Reshaping a helical minibinder against a tubulin-specific chaperone A-like protein

The surface that the binder covered was a stretch of neighbouring helices on a tubulin-specific chaperone A-like protein from Bilateria. Lysines, arginines and acidic side chains lay across it, interspersed with tyrosines and a few other hydrophobic residues.

Target sequence: MADGDTSACAPAVDKDLLKSIKIKSGVVKRVHKEGQYYVKEAEKLKQKVVKMKEDGADEYDVRKQEEVAQESESMIPDSERRLKVAIEDLKNVLSGVSDSDTATRETSEYKTAIEVLDAATQSAS

Starting binder, 90 residues: QSLAEVKAEFDALKAELEEIIKTLKEVIEILEEAAKNGSKEAARLLRLIRERGAQALSPDDAKKIAAQFPNPSERRLARRKFIRLIFAQQ

Structure prediction before any mutation:
Amino acid sequence: MADGDTSACAPAVDKDLLKSIKIKSGVVKRVHKEGQYYVKEAEKLKQKVVKMKEDGADEYDVRKQEEVAQESESMIPDSERRLKVAIEDLKNVLSGVSDSDTATRETSEYKTAIEVLDAATQSAS
Amino acid sequence: QSLAEVKAEFDALKAELEEIIKTLKEVIEILEEAAKNGSKEAARLLRLIRERGAQALSPDDAKKIAAQFPNPSERRLARRKFIRLIFAQQ
Repeated sequence: MADGDTSACAPAVDKDLLKSIKIKSGVVKRVHKEGQYYVKEAEKLKQKVVKMKEDGADEYDVRKQEEVAQESESMIPDSERRLKVAIEDLKNVLSGVSDSDTATRETSEYKTAIEVLDAATQSAS
Repeated sequence: QSLAEVKAEFDALKAELEEIIKTLKEVIEILEEAAKNGSKEAARLLRLIRERGAQALSPDDAKKIAAQFPNPSERRLARRKFIRLIFAQQ
């Protein structure tokens, strides 16, 4: 019954903030995986072209395979732009979390957002 | 938490779900067109979606269906829609 606790009305973790963190993290994670798929596909197709040249494949067949590889590469710029936007959106939400807000920083949503951001930033450079 | 804040959270979730549904409809339209044009793989994928849901689709499925379009821009558009759907569900 001691009601001298001045932090009795101390803010619990802001639910709206956690929701925003979760949503923005999800977008980064999904867009990052999408872009990784396109990059990996393009690399695989380019390796096939290299292999064909080493094996002495016909120049016409090599050129056709190069066009397939270039088509896959054309998917990458849009995915990179979307990833950059998603990363900035997540960073903006996280920048609103003060260093002293340990309650928010201990949540699984915040920790996951940091991990997702780190993974996406390493890939995007 | 105010009623307005709860509604904003719900609206954000609703918008995300609506994007998934929109993308799914676009994928189904692509598959239906390909199936009408004789694609057995498109017909199989339509059955798969009906029976097990869109989560059963894979990036290899996207490549197989896209390859049935002779126009390069149509192939890229189809692949983009399939890939978006696949990763939106994760």

All structures and outcomes here were computed rather than measured, and real binding may differ. Each trial made one or two substitutions in the incumbent, the best design up to that point.

Trial 1 made P59V in the binder's third helix and F87R in its fourth. P59 had rested on target Y37, and F87 on target K33, E34 and Y37. With both substitutions, the binder was predicted to bind far less avidly. The variant had no reliable pose. Two hydrophobic partners of Y37 had changed together, and a positive charge had arrived near target K33, so several causes were plausible. The starting design remained the incumbent.

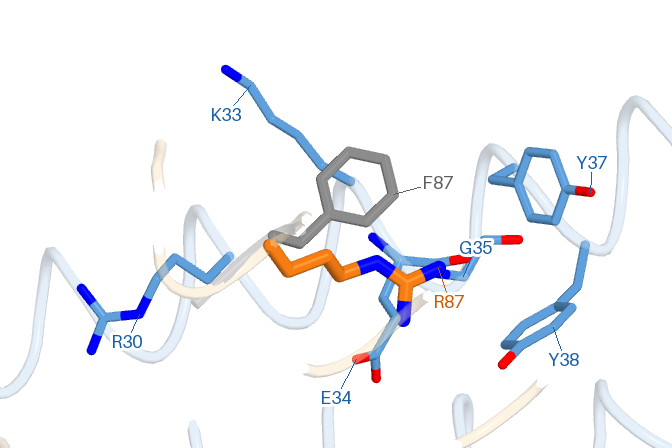
F87R overlaid on the earlier pose near target K33, E34 and Y37, with the old side chain gray, the new one orange and target residues blue. In every panel, a dashed line is a polar contact in that particular model; only those that persist from model to model count as bonds in the text.

Trial 2 combined R80Y and I83T in helix 4. R80 had lain against target M75, and I83 against target Y37 and Y38. The model suggested that the pair left affinity lower than before, and it was dropped. The binder could not be placed with confidence. A small, polar threonine probably covered the tyrosines less well than isoleucine, although losing the arginine may also have mattered.

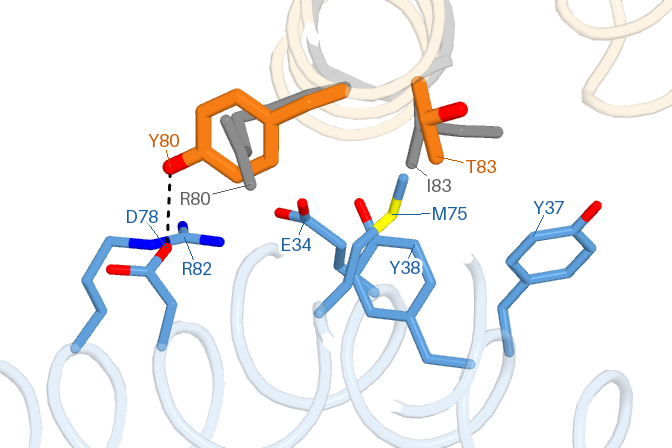
R80Y and I83T beside target Y37, Y38, M75 and D78.

Trial 3 made E16D in helix 1, shortening a side chain that formed a salt bridge with target R30. Our model estimated that this boosted binding greatly, and the variant became the incumbent. D16 only grazed R30, while binder D11 gained a contact with target K19. Those contacts hardly explained so large a gain, but they suggested that the original bridge was dispensable.

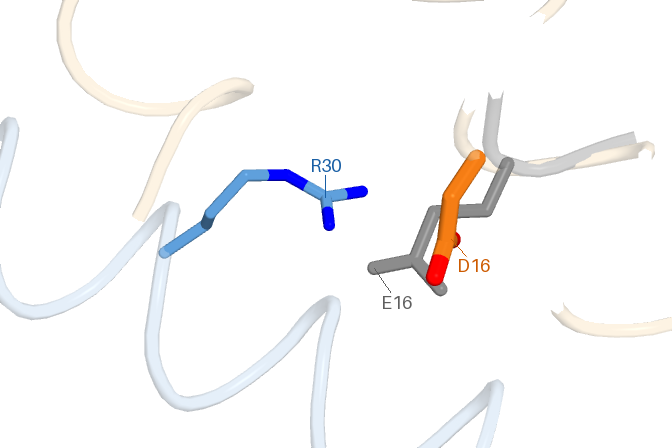
E16D near target R30, with the old binder overlaid on the new pose.

Trial 4 paired A8K in helix 1 with A88I in helix 4. A8 had sat against target K19, and A88 had brushed target R30. Much weaker binding was computed, with no dependable pose, and the incumbent stayed. A lysine facing target lysines could have been repelled, or isoleucine could have crowded its neighbours.

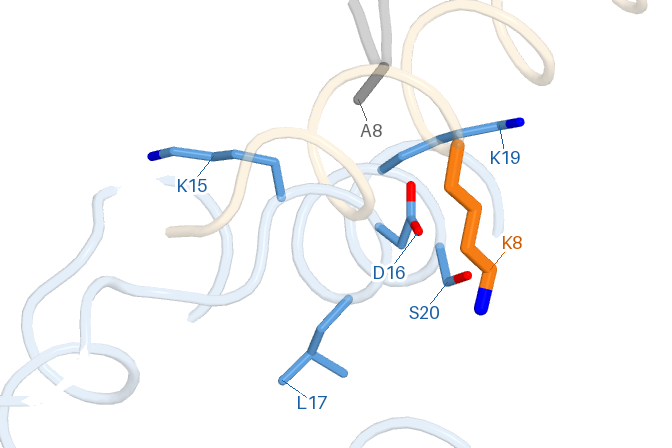
A8K overlaid on the earlier pose near target K15 and K19.

Trial 5 made Q55I in a binder loop and Q89E near the end of helix 4. Neither glutamine had kept a steady contact with the target. So changed, the binder was expected to hold the target far less tightly, and the variant was set aside. Its pose was uncertain, and no lost contact accounted for the result.

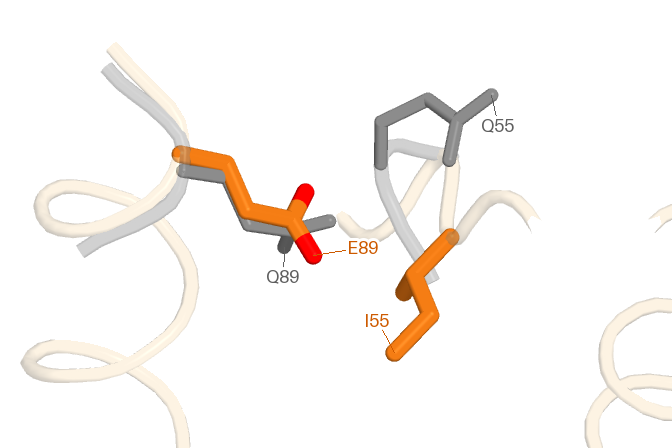
Q55I and Q89E, with no target residue close enough to draw.

Trial 6 combined D16Y and F87Q. Binder D16 had scarcely reached target R30, whereas F87 had covered target K33, E34 and Y37. The model put affinity far below the incumbent's and settled on no clear pose, so the pair was discarded. As in trial 1, the phenylalanine had given way to a polar residue, which cast suspicion on that loss without clearing the other substitution.

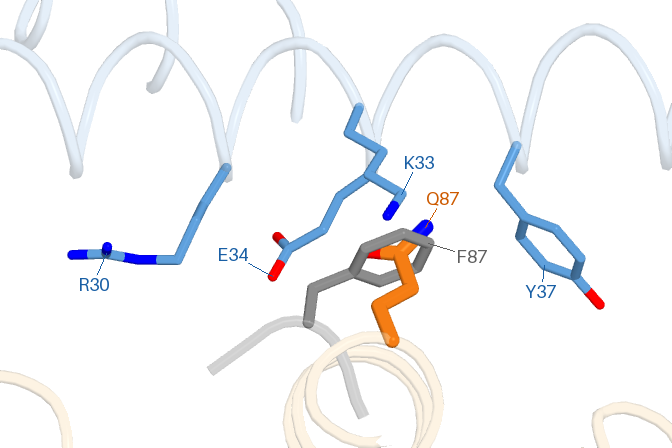
F87Q beside target R30, K33, E34 and Y37.

Trial 7 made E5R, reversing a charge early in helix 1 where the glutamate had no consistent target partner. By our model's estimate this diminished binding, and E5 was retained. R5 did form a salt bridge with target E109, but it also lay near target K15. An acid may simply have suited this lysine-rich end of the site better. A new salt bridge was no guarantee of a better design.

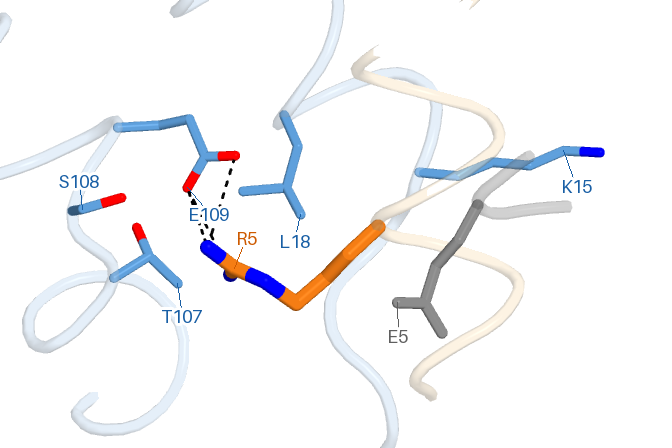
E5R near target K15 and E109.

Trial 8 made R79F in helix 4, where the incumbent's arginine formed a hydrogen bond with target S72. The computed result was much weaker binding, and the arginine stayed. F79 packed against target Y37, Y38 and M75, but binder R75 lost its packing on target E71, and binder K63 came close to the like charge of target K44. The added hydrophobic contact apparently could not make up for a polar side chain that helped position the helix.

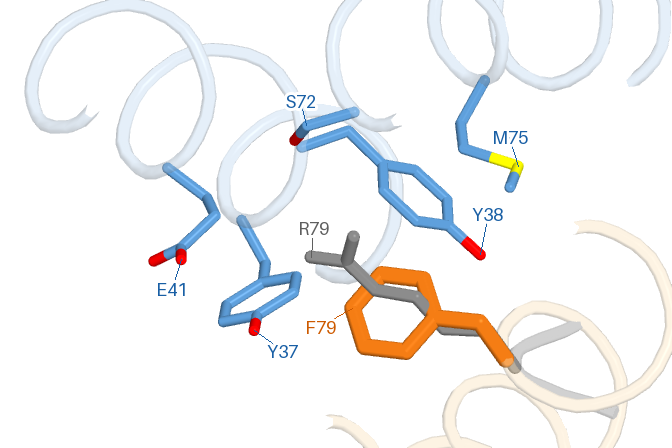
R79F among target Y37, Y38, E41, S72 and M75.

Trial 9 paired A12V in helix 1 with A62G in helix 3. A12 had just reached target I23, and A62 had no regular target contact. With these substitutions, the binder was predicted to bind more avidly, and both were carried forward. V12 nestled against target K19, K22 and I23, and binder R84 gained packing on target R82, while G62 still had no partner. Valine probably filled space between the isoleucine and the hydrocarbon stems of the lysines, though it was never tested alone.

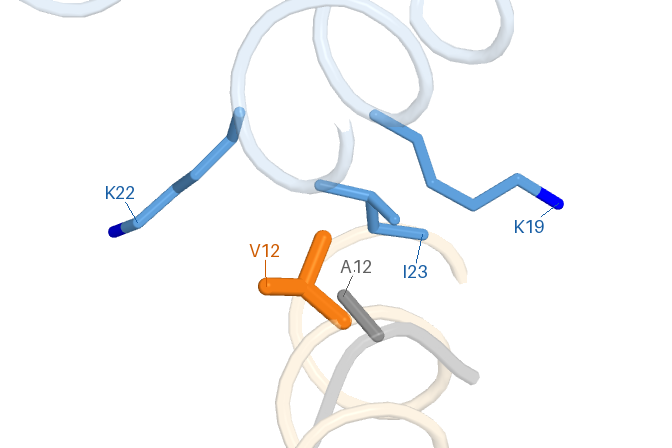
A12V beside target K19, K22 and I23.

Trial 10 made E29A in helix 1, at a position with no lasting target contact. The model suggested that this left affinity about where it was, so the incumbent was kept. The alanine made no steady contact either, consistent with a position that contributed little to the interface.

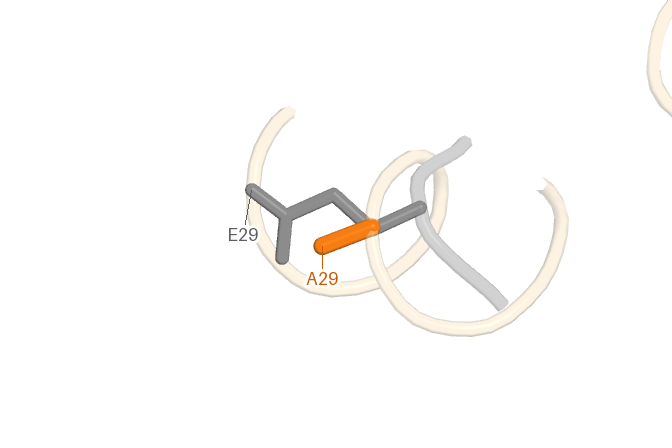
E29A, with no target residue within drawing distance.

Trial 11 tried A8K again, this time with K63E in helix 3. A8 had lightly touched target K15 and K19, and K63 had formed a salt bridge with target E41. Our model estimated that binding fell sharply, and neither substitution was kept. K8 pressed against both lysines, E63 faced the acidic E41, and binder R80 lost its packing on target D78. Each substitution had brought like charges together, so either could have been responsible.

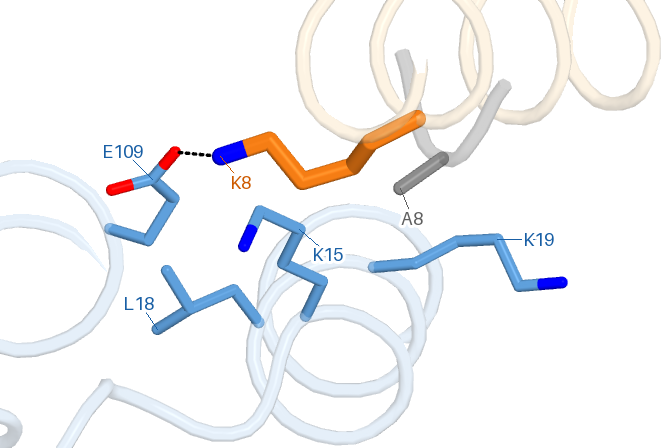
A8K near target K15 and K19.

Trial 12 combined A4M in helix 1 and R84M in helix 4. A4 had rested on target K15. R84 had formed a salt bridge with target D78 while lying against the similarly charged target R82. Weaker binding was computed, and the incumbent stood. M4 found no stable contact, M84 kept only the packing on R82, and binder R80 again lost its packing on D78. Removing the repulsion from R82 seemed not to offset these losses.

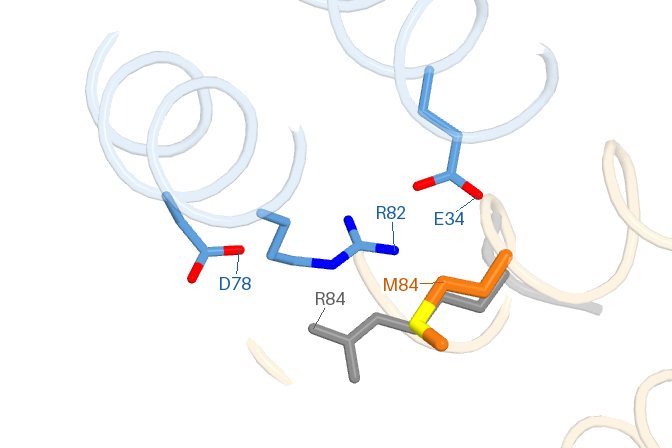
R84M beside target E34, D78 and R82.

Trial 13 paired R84M with E19D in helix 1. Binder E19 had leaned on target R30, and R84 had engaged target D78 and R82 as before. This variant was predicted to bind less avidly, and it was not adopted. D19 gained a salt bridge with R30, while M84 again touched R82 alone. The lost bridge to D78, common to both methionine variants, was the simplest explanation, although neither trial isolated it.

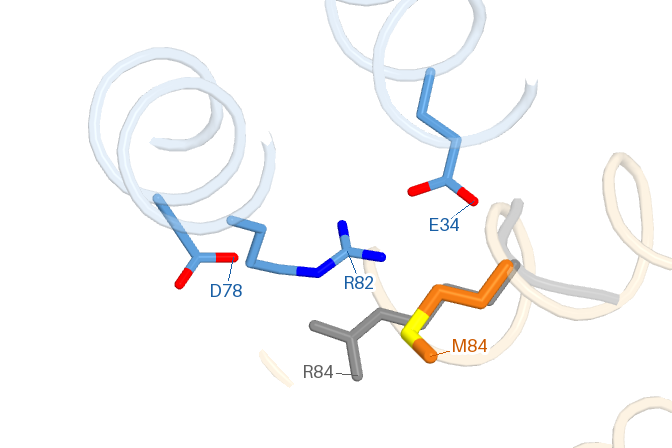
R84M from this pairing, near target D78 and R82.

Trial 14 made F87L and A88D in helix 4. F87 had spanned target K33, E34 and Y37, with A88 at the fringe of target R30. The model suggested far lower affinity, and the pair was rejected. L87 still reached K33 and E34 but no longer Y37, and D88 remained peripheral. Elsewhere, binder D11 lost a salt bridge to target K19, binder A15 left target I23, and binder R79 lost its hydrogen bond to target S72. Binder R80 and R84 approached target arginines. Hydrophobicity without the ring's reach may have been insufficient, though the new aspartate could also have disturbed the fit.

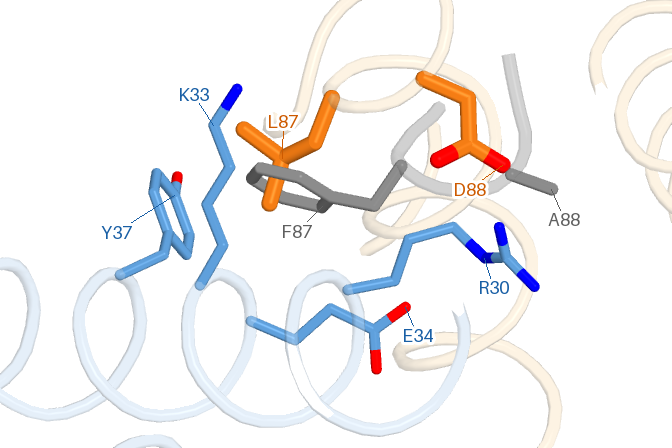
F87L and A88D near target R30, K33, E34 and Y37.

Trial 15 made A15Y and D16R in helix 1. Binder A15 had packed against target I23, and D16 by then had no steady contact. Our model estimated that the pair boosted binding, and it became the incumbent. Y15 extended across target I23 and V27, R16 lay along target R30 despite their shared charge, and binder E19 formed a salt bridge with R30. The ring probably covered more hydrophobic surface while E19 tempered the repulsion between arginines, but the contributions could not be separated.

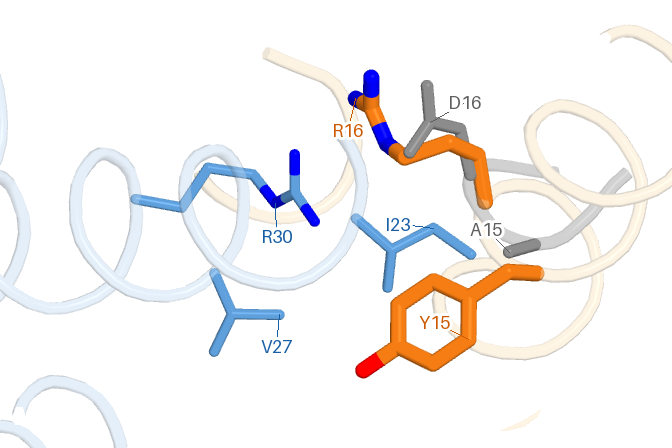
A15Y and D16R beside target I23, V27 and R30.

Trial 16 combined F87N and A88E. F87 still lay on target K33, E34 and Y37, and A88 still skimmed target R30. The computation gave weaker binding, leaving the incumbent in place. N87 formed a hydrogen bond with the backbone of R30 and touched K33, but gave up E34 and Y37, while E88 barely met R30. Binder I83 lost contact with E34, and binder R84 switched its salt bridge from target D78 to E34. The new polar contacts seemed a poor exchange for the ring's broad packing.

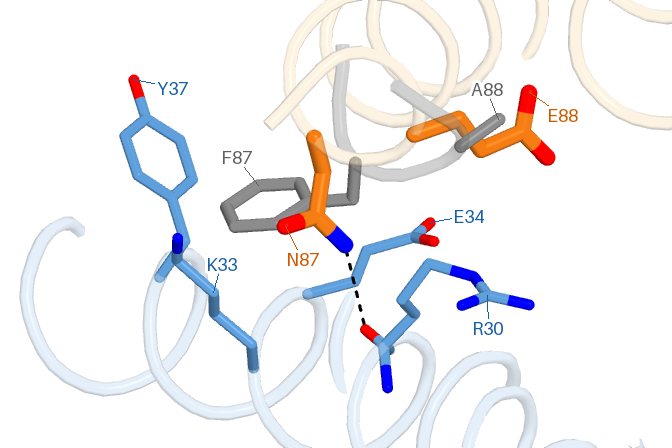
F87N and A88E near target R30, K33, E34 and Y37.

Trial 17 made D60E in helix 3, lengthening an acid that had no persistent target contact. The binder was expected to bind much as before, and D60 was kept. E60 likewise found no partner, so the extra length probably had little to act on.

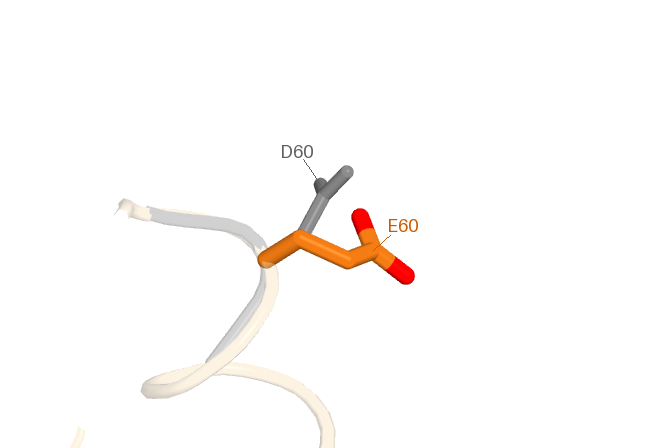
D60E, with no target residue near enough to show.

Trial 18 paired R84Y with Q90E at the binder's C-terminus. R84 had bridged to target D78 and packed on target R82, while Q90 had only brushed target R30 and K33. The model suggested that affinity dropped steeply, and the variant was discarded. E90 gained a salt bridge with K33, but Y84 made only glancing contact with target E34 and R82. Binder Y15, R16 and R80 lost their packing on target V27, R30 and M75, respectively, and R80 drew near R82. Losing the link to D78 may have loosened the wider interface, though Q90E could have contributed.

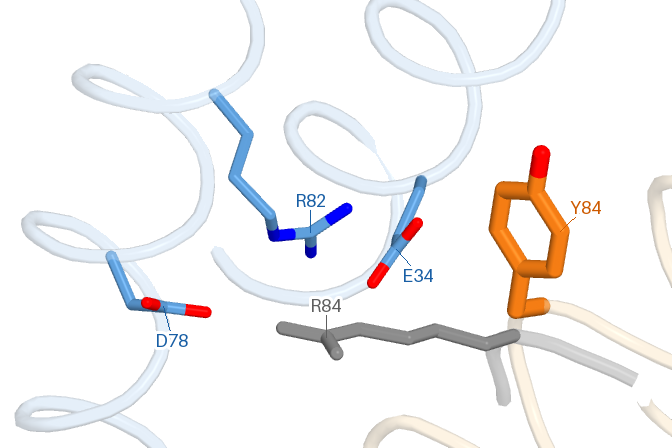
R84Y beside target E34, D78 and R82.

The best design overall was the one from trial 15, which differed from the start by A12V, A15Y, E16R and A62G. It had a confidently modelled interface and was predicted to bind far better than the starting binder.

Final sequence: QSLAEVKAEFDVLKYRLEEIIKTLKEVIEILEEAAKNGSKEAARLLRLIRERGAQALSPDDGKKIAAQFPNPSERRLARRKFIRLIFAQQ

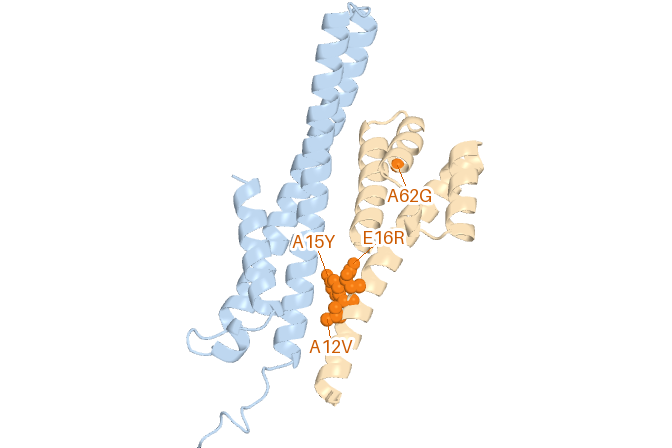
The final complex, with the target pale blue, the binder pale orange and side chains that differ from the start as orange spheres.

For this target, the predictions favored a binder gripping with helices 1 and 4, supported by helix 3. On helix 1, they favored hydrophobic bulk at binder V12 and Y15, over target I23 and V27, flanked by acids: binder E5, D11 and E19 paired with target K15, K19 and R30, respectively. Binder position 16 did not need to be acidic. Around target Y37, the preferred designs kept binder P59, I83 and the aromatic F87. Every variant replacing F87 fared worse, although each carried a second substitution.

Toward the target's acids, the predictions favored long, positive side chains: binder K63 and R79 for target E41, binder R75 for target E71, and binder R80 and R84 for target D78. R79 also supplied the hydrogen bond to target S72, and binder R76 and R80 covered target M75. The predictions argued against adding positive charge at binder positions 5 and 8, placing an acid opposite target E41, or trading R79 or R84 for an uncharged side chain, even where the variant gained a new contact.